The surface covered by this binder is a largely helical face of the Lactobacillus PTS Man IIA protein, with a pair of phenylalanines and a loop at one end, leucines in the middle, and polar side chains and a tyrosine at the other end. The binder, a 66-residue miniprotein, lay across it using its first two helices.

Target sequence: MKQIVIISHKTLARGMAETVKFFAGNIENIHYLCAYEDGKNEFPIRELTKLINSFNEQDQVFLLTDLLGGSVNQNCSQLIKRKNINVITGVNLALVLSITLDPSNQLKKQKIQELIAQAKNQIVYMNDYESGNESDDE

Starting binder sequence: SDPRVETTFKLFKRVVEVRKKGGFNPEAVRIMLESFKNVASLKGSEEDLKKIEEAKKLFEDYLESQ

Folding the sequences together gives this model.
Amino acid sequence: MKQIVIISHKTLARGMAETVKFFAGNIENIHYLCAYEDGKNEFPIRELTKLINSFNEQDQVFLLTDLLGGSVNQNCSQLIKRKNINVITGVNLALVLSITLDPSNQLKKQKIQELIAQAKNQIVYMNDYESGNESDDE
Amino acid sequence: SDPRVETTFKLFKRVVEVRKKGGFNPEAVRIMLESFKNVASLKGSEEDLKKIEEAKKLFEDYLESQ
């Protein structure tokens, strides 16, 4: 089974998890941690580790973080040494949906890279994207 | 075809599949249909535009499955 853990500065992870559940339904393999809420200044490494250790040994774990190089990403990246841990940062809704909704129990590295590329193409400057409104312009 | 059309179609189909098995939510499925349909209408090839009819049928089948 894939286990998806969204971790963020503040409430971003909760909002993203709730939005994914709106589309995907009540699924048991989506989790979130909102770091630094309510004046807290410590990354919740013990809570994260406890959650990961509660998963089945065979589960593939995705740690999906917000800011590349931020403290959430850096703390999660310490776990890359574990063979079942996959860390991806700078995530958007399309990426989280694509990983969550893929029917496979395991994603190989090449597939993970394909999903990242597909998610990147969902960030669009809509002012240039509109095709029906550009008929006679340069 | 435009990769963005392909991605939105795939996401729509995935949502239909999971929502058939987990709790009826035609609003969530309809939103994904509209996302795909709008992207395909703006950037889709003729082949992609034909997928709009497939997507509408999948949505109708979803509504009838409940």

All structures and effects described here came from a computational model, and none was confirmed by experiment.

At the start, the binder's first helix ran from R4, beside target N121 and Y129, past L11 and R14, on target L97 and L101, to R19, at the backbone of target F22. Its second helix set A28, I31 and M32 against the target's F22/F23 pair, and L42 and K43 against target Y129.

What the first edit, N25Y, produced was weaker predicted binding. This binder loop residue had only grazed target F22, and the tyrosine lay properly against it, but binder E27 lost its own contact with that ring and R19 shifted along the target loop. The added aromatic contact apparently did not pay for the rearrangement.

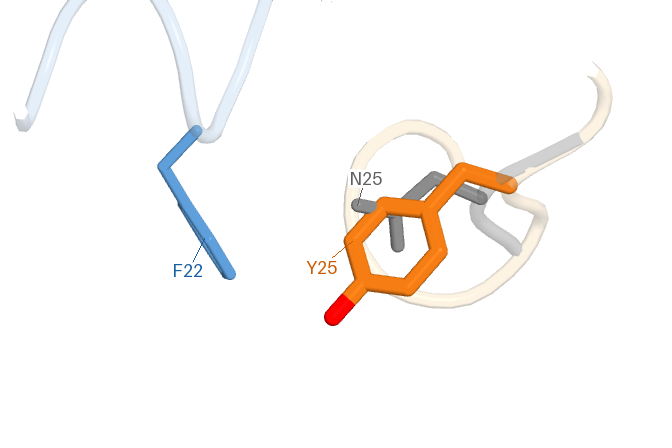
N25Y beside target F22, with the old side chain in gray, the new one in orange and the target's residues in blue. Throughout, dashed lines are the polar contacts of just the one model drawn; the discussion ignores those that don't recur across predictions.

Under T7K and A28Y together, predicted affinity fell sharply. Binder T7 had rested on target Q122, and A28 on F22 and F23; afterwards the model could not place the binder reliably. Both edits put long side chains where short ones had fitted, so crowding was plausible, though this step could not say where.

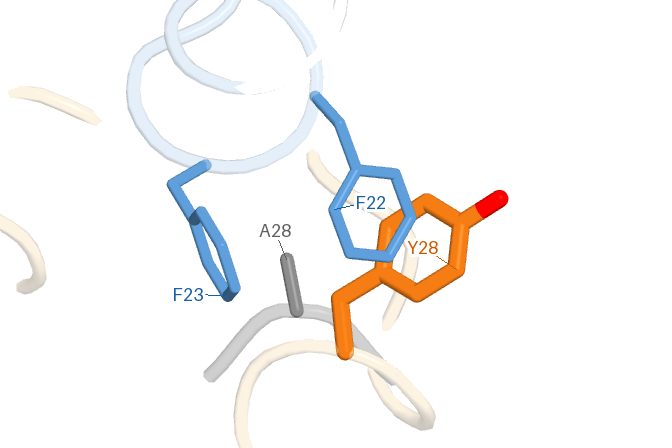
A28Y near target F22 and F23, with the variant laid onto the earlier design's pose.

Our model estimated that R19A greatly diminished binding. The arginine, late in the first helix, had hydrogen-bonded to the backbone of target F22 and leaned on G25. With alanine, no dependable complex emerged. I took this to mean that the arginine anchored this end of the binder, as a long hydrogen-bond donor can do against exposed backbone carbonyls.

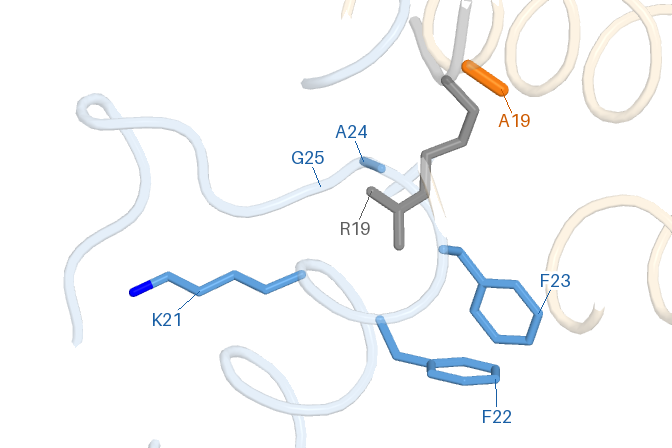
R19A beside target K21, F22, F23, A24 and G25.

When the binder acquired R19Q, L42F and L49Y, the modelled complex was much less stable. Binder L42 had touched target Y129 and E130, while L49, in the third helix, had no regular partner on the target. The variant's position was too uncertain to read contacts from. Glutamine is shorter than arginine and uncharged, so losing R19 may have sufficed, but the other edits could have contributed.

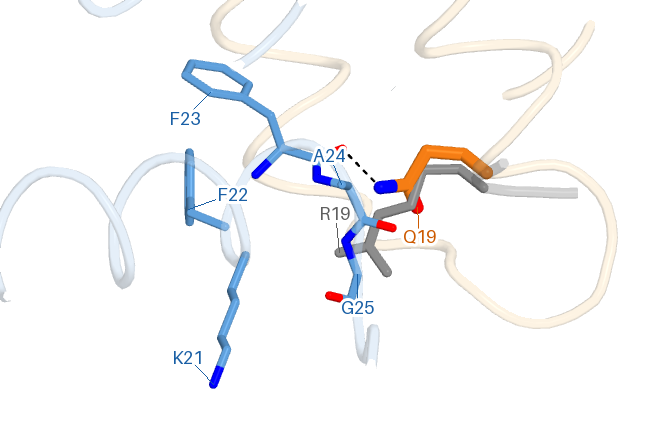
R19Q beside target K21, F22, F23, A24 and G25.

Following P3V, L11W and A28G, predicted affinity dropped far below that of the best design so far, still the starting one. Binder P3 had been at the fringe of target N121, L11 on L97, and A28 on the phenylalanines. The binder found no settled position. Tryptophan might have overfilled the middle of the interface, and glycine both removes a methyl group and loosens a helix, but these effects could not be separated.

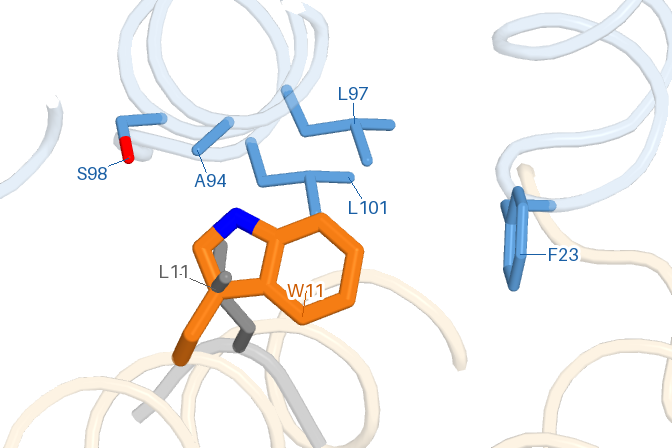
L11W among target F23, A94, L97, S98 and L101.

What A28Y produced on its own was much weaker predicted binding, again without a trustworthy arrangement of the two chains. It was therefore enough to account for the second step's result, leaving T7K unjudged. The alanine sat directly against target F22 and F23, probably with no room for another ring.

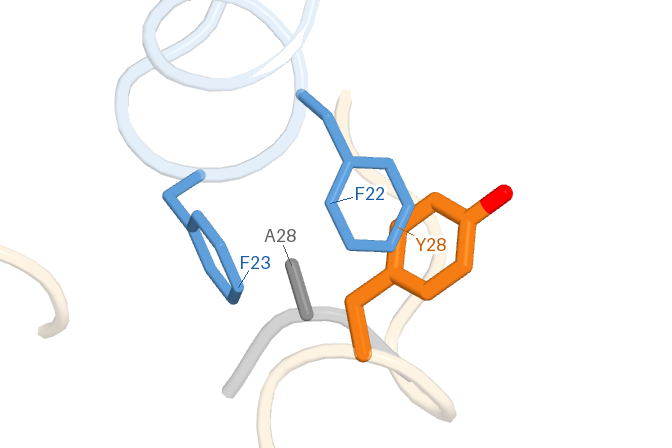
A28Y against target F22 and F23, with the variant superimposed on the earlier design's pose.

Under L11V and N25H, predicted affinity went down, and the docking became uncertain. Valine is shorter than leucine and less comfortable in a helix, so it may have failed to reach target L97. The histidine, at the edge of target F22, was an equally untested suspect.

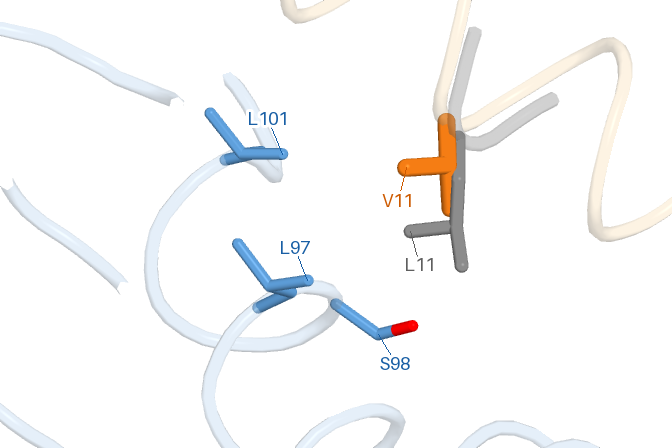
L11V facing target L97, S98 and L101.

Our model estimated that L42R boosted binding. The leucine had lain against target Y129 and E130; the arginine kept the tyrosine contact and added a hydrogen bond to its backbone. Binder R4 moved off Y129 to touch V124 and bond to the backbone of N121, while K43 stopped leaning on the ring. Arginine's greasy stem and polar tip seemed to suit this acidic stretch of the target, although no salt bridge appeared. L42R was carried forward.

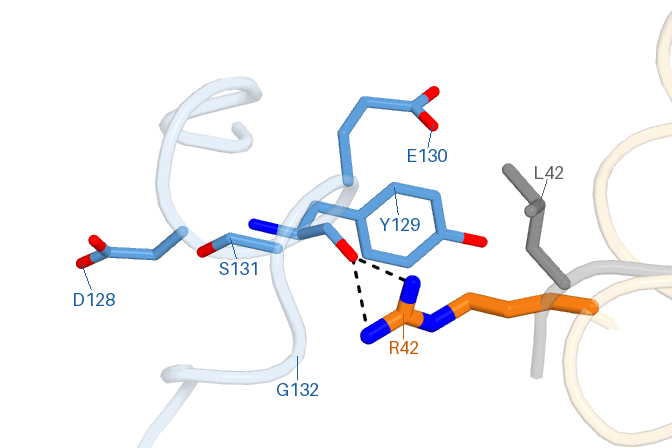
L42R beside target D128, Y129, E130, S131 and G132.

When that design acquired R42I, the modelled complex was less stable. Isoleucine touched target Y129 and E130 much as leucine had, and the backbone hydrogen bonds made by R42 and R4 disappeared. Binder R4 and K43 returned to the tyrosine, and the V39 backbone bonded to it, without making up the difference. This supported the idea that position 42 benefited from more than hydrophobic contact.

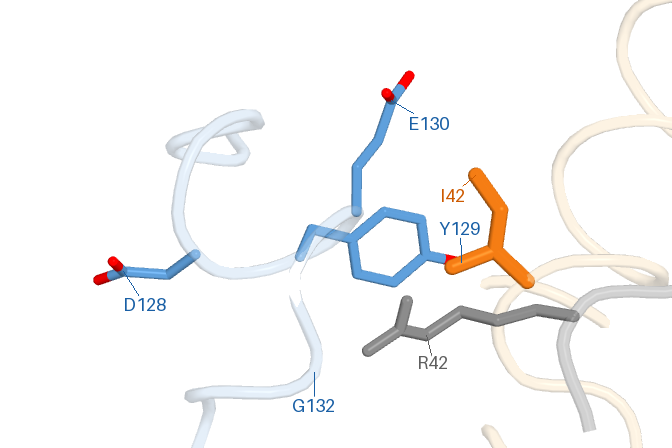
R42I beside target D128, Y129, E130 and G132.

Following R14W, predicted affinity decreased steeply relative to the best design so far. The arginine had stretched from the first helix across target L101 and P103, and with tryptophan the model gave no credible placement. A broad, rigid ring may not fit where a flexible chain did, even on a hydrophobic patch.

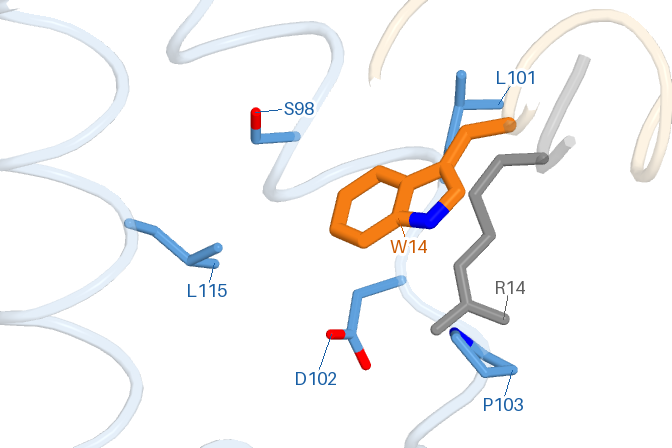
R14W near target S98, L101, D102, P103 and L115.

What V18A and G22N produced together was tighter predicted binding. At the end of the first helix, alanine kept valine's contact with target A24 but gave up L101. In the following loop, where glycine had just brushed target G25, asparagine settled against it and hydrogen-bonded to the backbone of A24. Binder R19 also gained a bond to the backbone of K21 and contact with A24. The new polar links offered a likely explanation, though neither edit was tested alone. Both were kept.

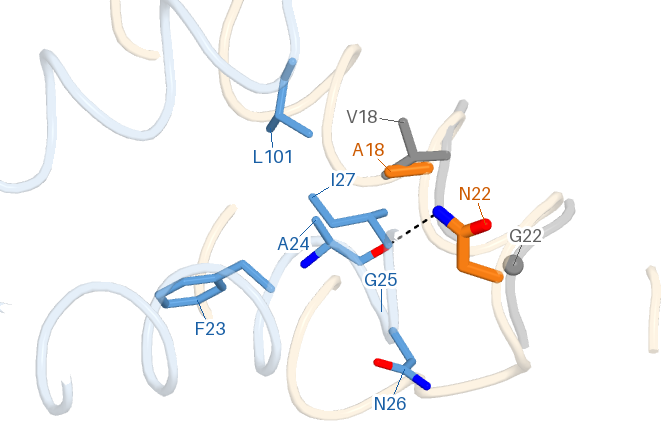
V18A and G22N beside target F23, A24, G25, N26, I27 and L101.

Under N22D and R42E, predicted affinity went down a long way. The aspartate traded the backbone bond to target A24 for one to N26, and the glutamate traded the bond to Y129 for bonds to S131. Binder R19 lost its hold on the F22 backbone, and R4 its hold on N121 and V124. Carboxylates ordinarily cannot donate hydrogen bonds to carbonyls, and E42 brought negative charge to an acidic region, so either edit could have been costly despite the new contacts.

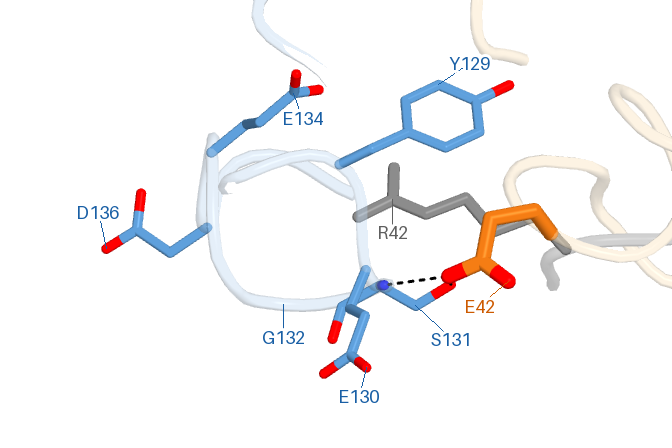
R42E near target Y129, E130, S131, G132, E134 and D136.

Our model estimated that A28S diminished binding. Serine stayed against target F22 and F23 and added a hydrogen bond to the F23 backbone, while binder R19 and T7 also gained bonds. The contacts did not explain the loss; perhaps a hydroxyl was costly to bury against aromatic rings.

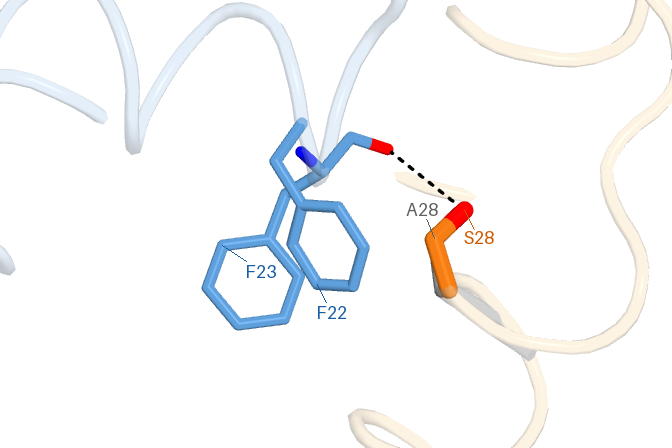
A28S against target F22 and F23.

When the binder acquired A18L, the modelled complex was about as stable as before. Leucine kept target A24 and regained L101. Elsewhere, binder T7 replaced K10 in bonding to target Q118, and R4 and R19 slipped off V124 and G25. Position 18 seemed tolerant of size, which hinted that N22 had mattered more in the earlier pair. Alanine stayed.

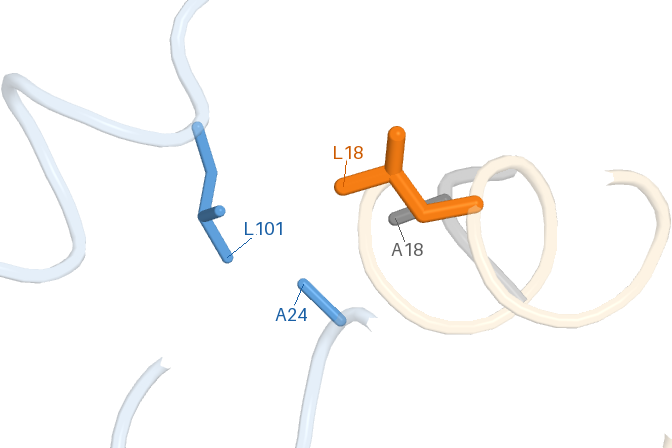
A18L beside target A24 and L101.

Following R14Q, N25D and V39A, predicted affinity increased over the best design so far. Glutamine kept target L101 and let go of P103, while D25 remained as peripheral to F22 as the asparagine had been. Binder V39 had hardly reached target Y129, but with alanine there the backbone hydrogen-bonded to it. The backbones of binder P3, R4 and N22 gained bonds to target N121, Q122 and N26, respectively, as R4 lost its earlier links to N121 and V124, and R19 its bond to K21. Smaller side chains may have let the helices seat more closely, but no edit could be credited individually. All three were carried forward.

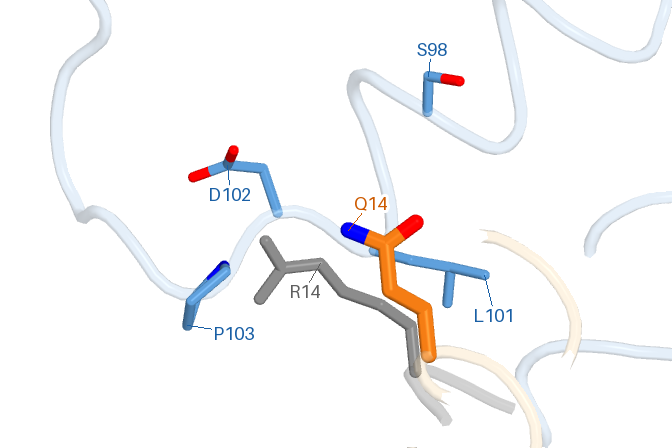
R14Q beside target S98, L101, D102 and P103.

What S45T produced was essentially unaltered predicted binding. Neither residue, in the loop after the binder's second helix, made lasting contact with the target. Binder E27 picked up target F22 without evident benefit, and the serine was retained.

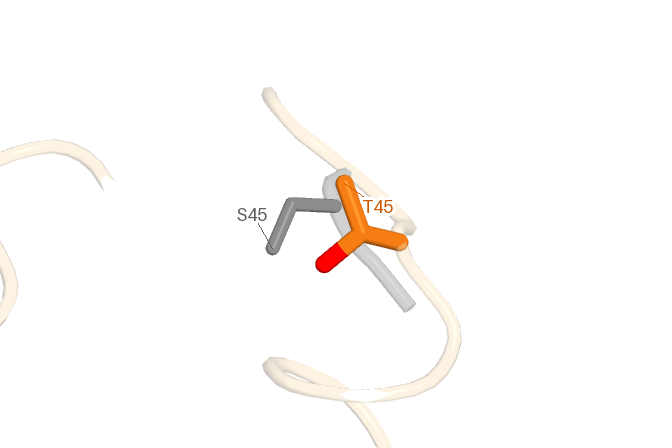
S45T, with no target residue close enough to be drawn.

Under K10E and R42W, predicted affinity went down. Glutamate lost the lysine's hydrogen bond to target Q118. Tryptophan spread over target V124, M126 and Y129, where the arginine by then touched only Y129, but binder R4 lost its contact with the tyrosine and A39 its bond to it. The larger ring may have displaced useful neighbours, though the loss at position 10 could equally have been responsible.

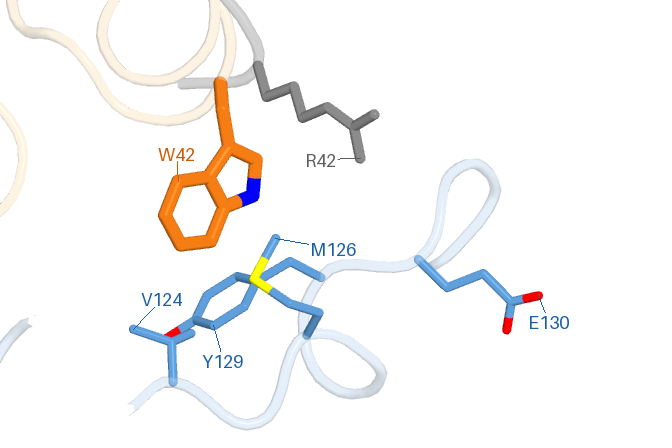
R42W against target V124, M126, Y129 and E130.

Our model estimated that D25K and A28K diminished binding. K25 had no consistent target contact, and K28 touched F22 but no longer F23. Binder L11 slid from target L97 to A94 and S98, T8 bonded to Q122, and N22 lost its backbone bond to N26. A long, charged residue at position 28 could have levered the binder aside, though D25K was not tested separately.

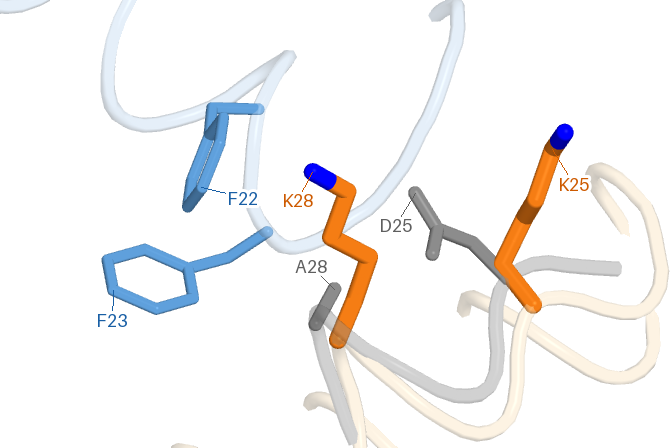
A28K and D25K near target F22 and F23.

When the binder acquired Q14R and R19G, the modelled complex was far less stable. R14 regained target P103 but came near the like charge of K111. Glycine gave up the arginine's hold on target F22 and G25, while binder V15 left F23 and N22 lost G25 and its backbone bond to N26. Since earlier best designs had carried R14, and R19A alone had been so damaging, the missing R19 was the likelier cause.

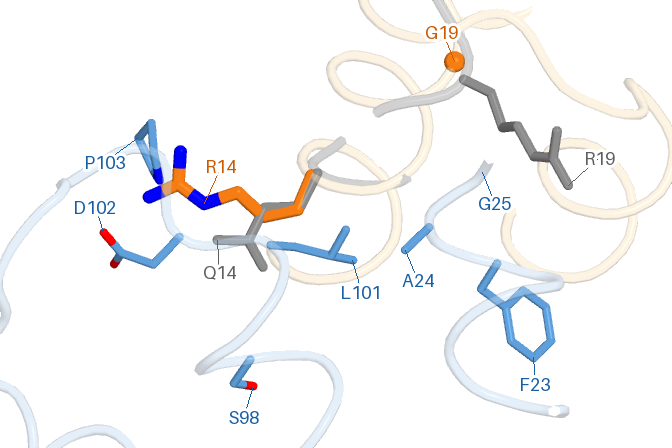
Q14R and R19G near target F23, A24, G25, S98, L101, D102 and P103.

The best design overall therefore carried R14Q, V18A, G22N, N25D, V39A and L42R. It was predicted to bind far better than the starting design, with a confidently modelled interface.

Final binder sequence: SDPRVETTFKLFKQVVEARKKNGFDPEAVRIMLESFKNAASRKGSEEDLKKIEEAKKLFEDYLESQ

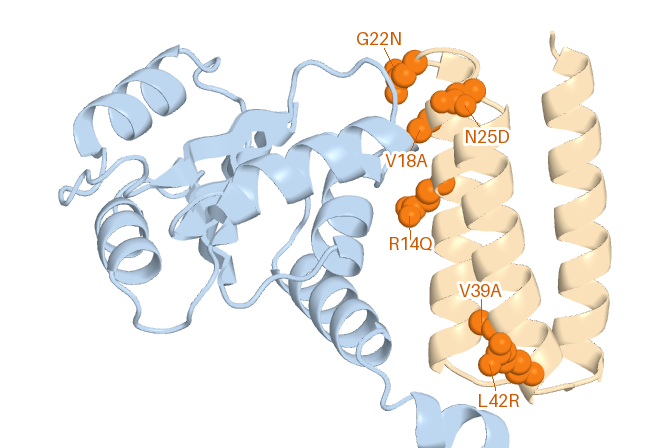
The whole final complex, with the target in pale blue, the binder in pale orange and the side chains that differ from the start as orange spheres.

Taken together, the predictions favored a binder that met the target's F22/F23 pair with compact hydrophobic side chains: alanine at 28, alongside V15, I31 and M32, which were never varied. At the adjoining target loop they favored hydrogen-bond donors that could reach the backbone, above all R19, accompanied by N22. In the middle, the best design kept L11 on target L97, Q14 on L101 and K10 bonded to Q118, while position 18 accepted alanine or leucine. Around target Y129, arginine at 42 was preferred to leucine or isoleucine, with R4, A39 and K43 sharing the tyrosine.

The predictions argued against removing R19, placing a large aromatic at 14, 25 or 28, or making 28 polar. Less certainly, because the edits came in combination, they disfavored resizing L11 and putting acids at 10, 22 or 42. Extra contacts were often no advantage, and the favored designs were those that added backbone hydrogen bonds while preserving the close fit at the phenylalanines.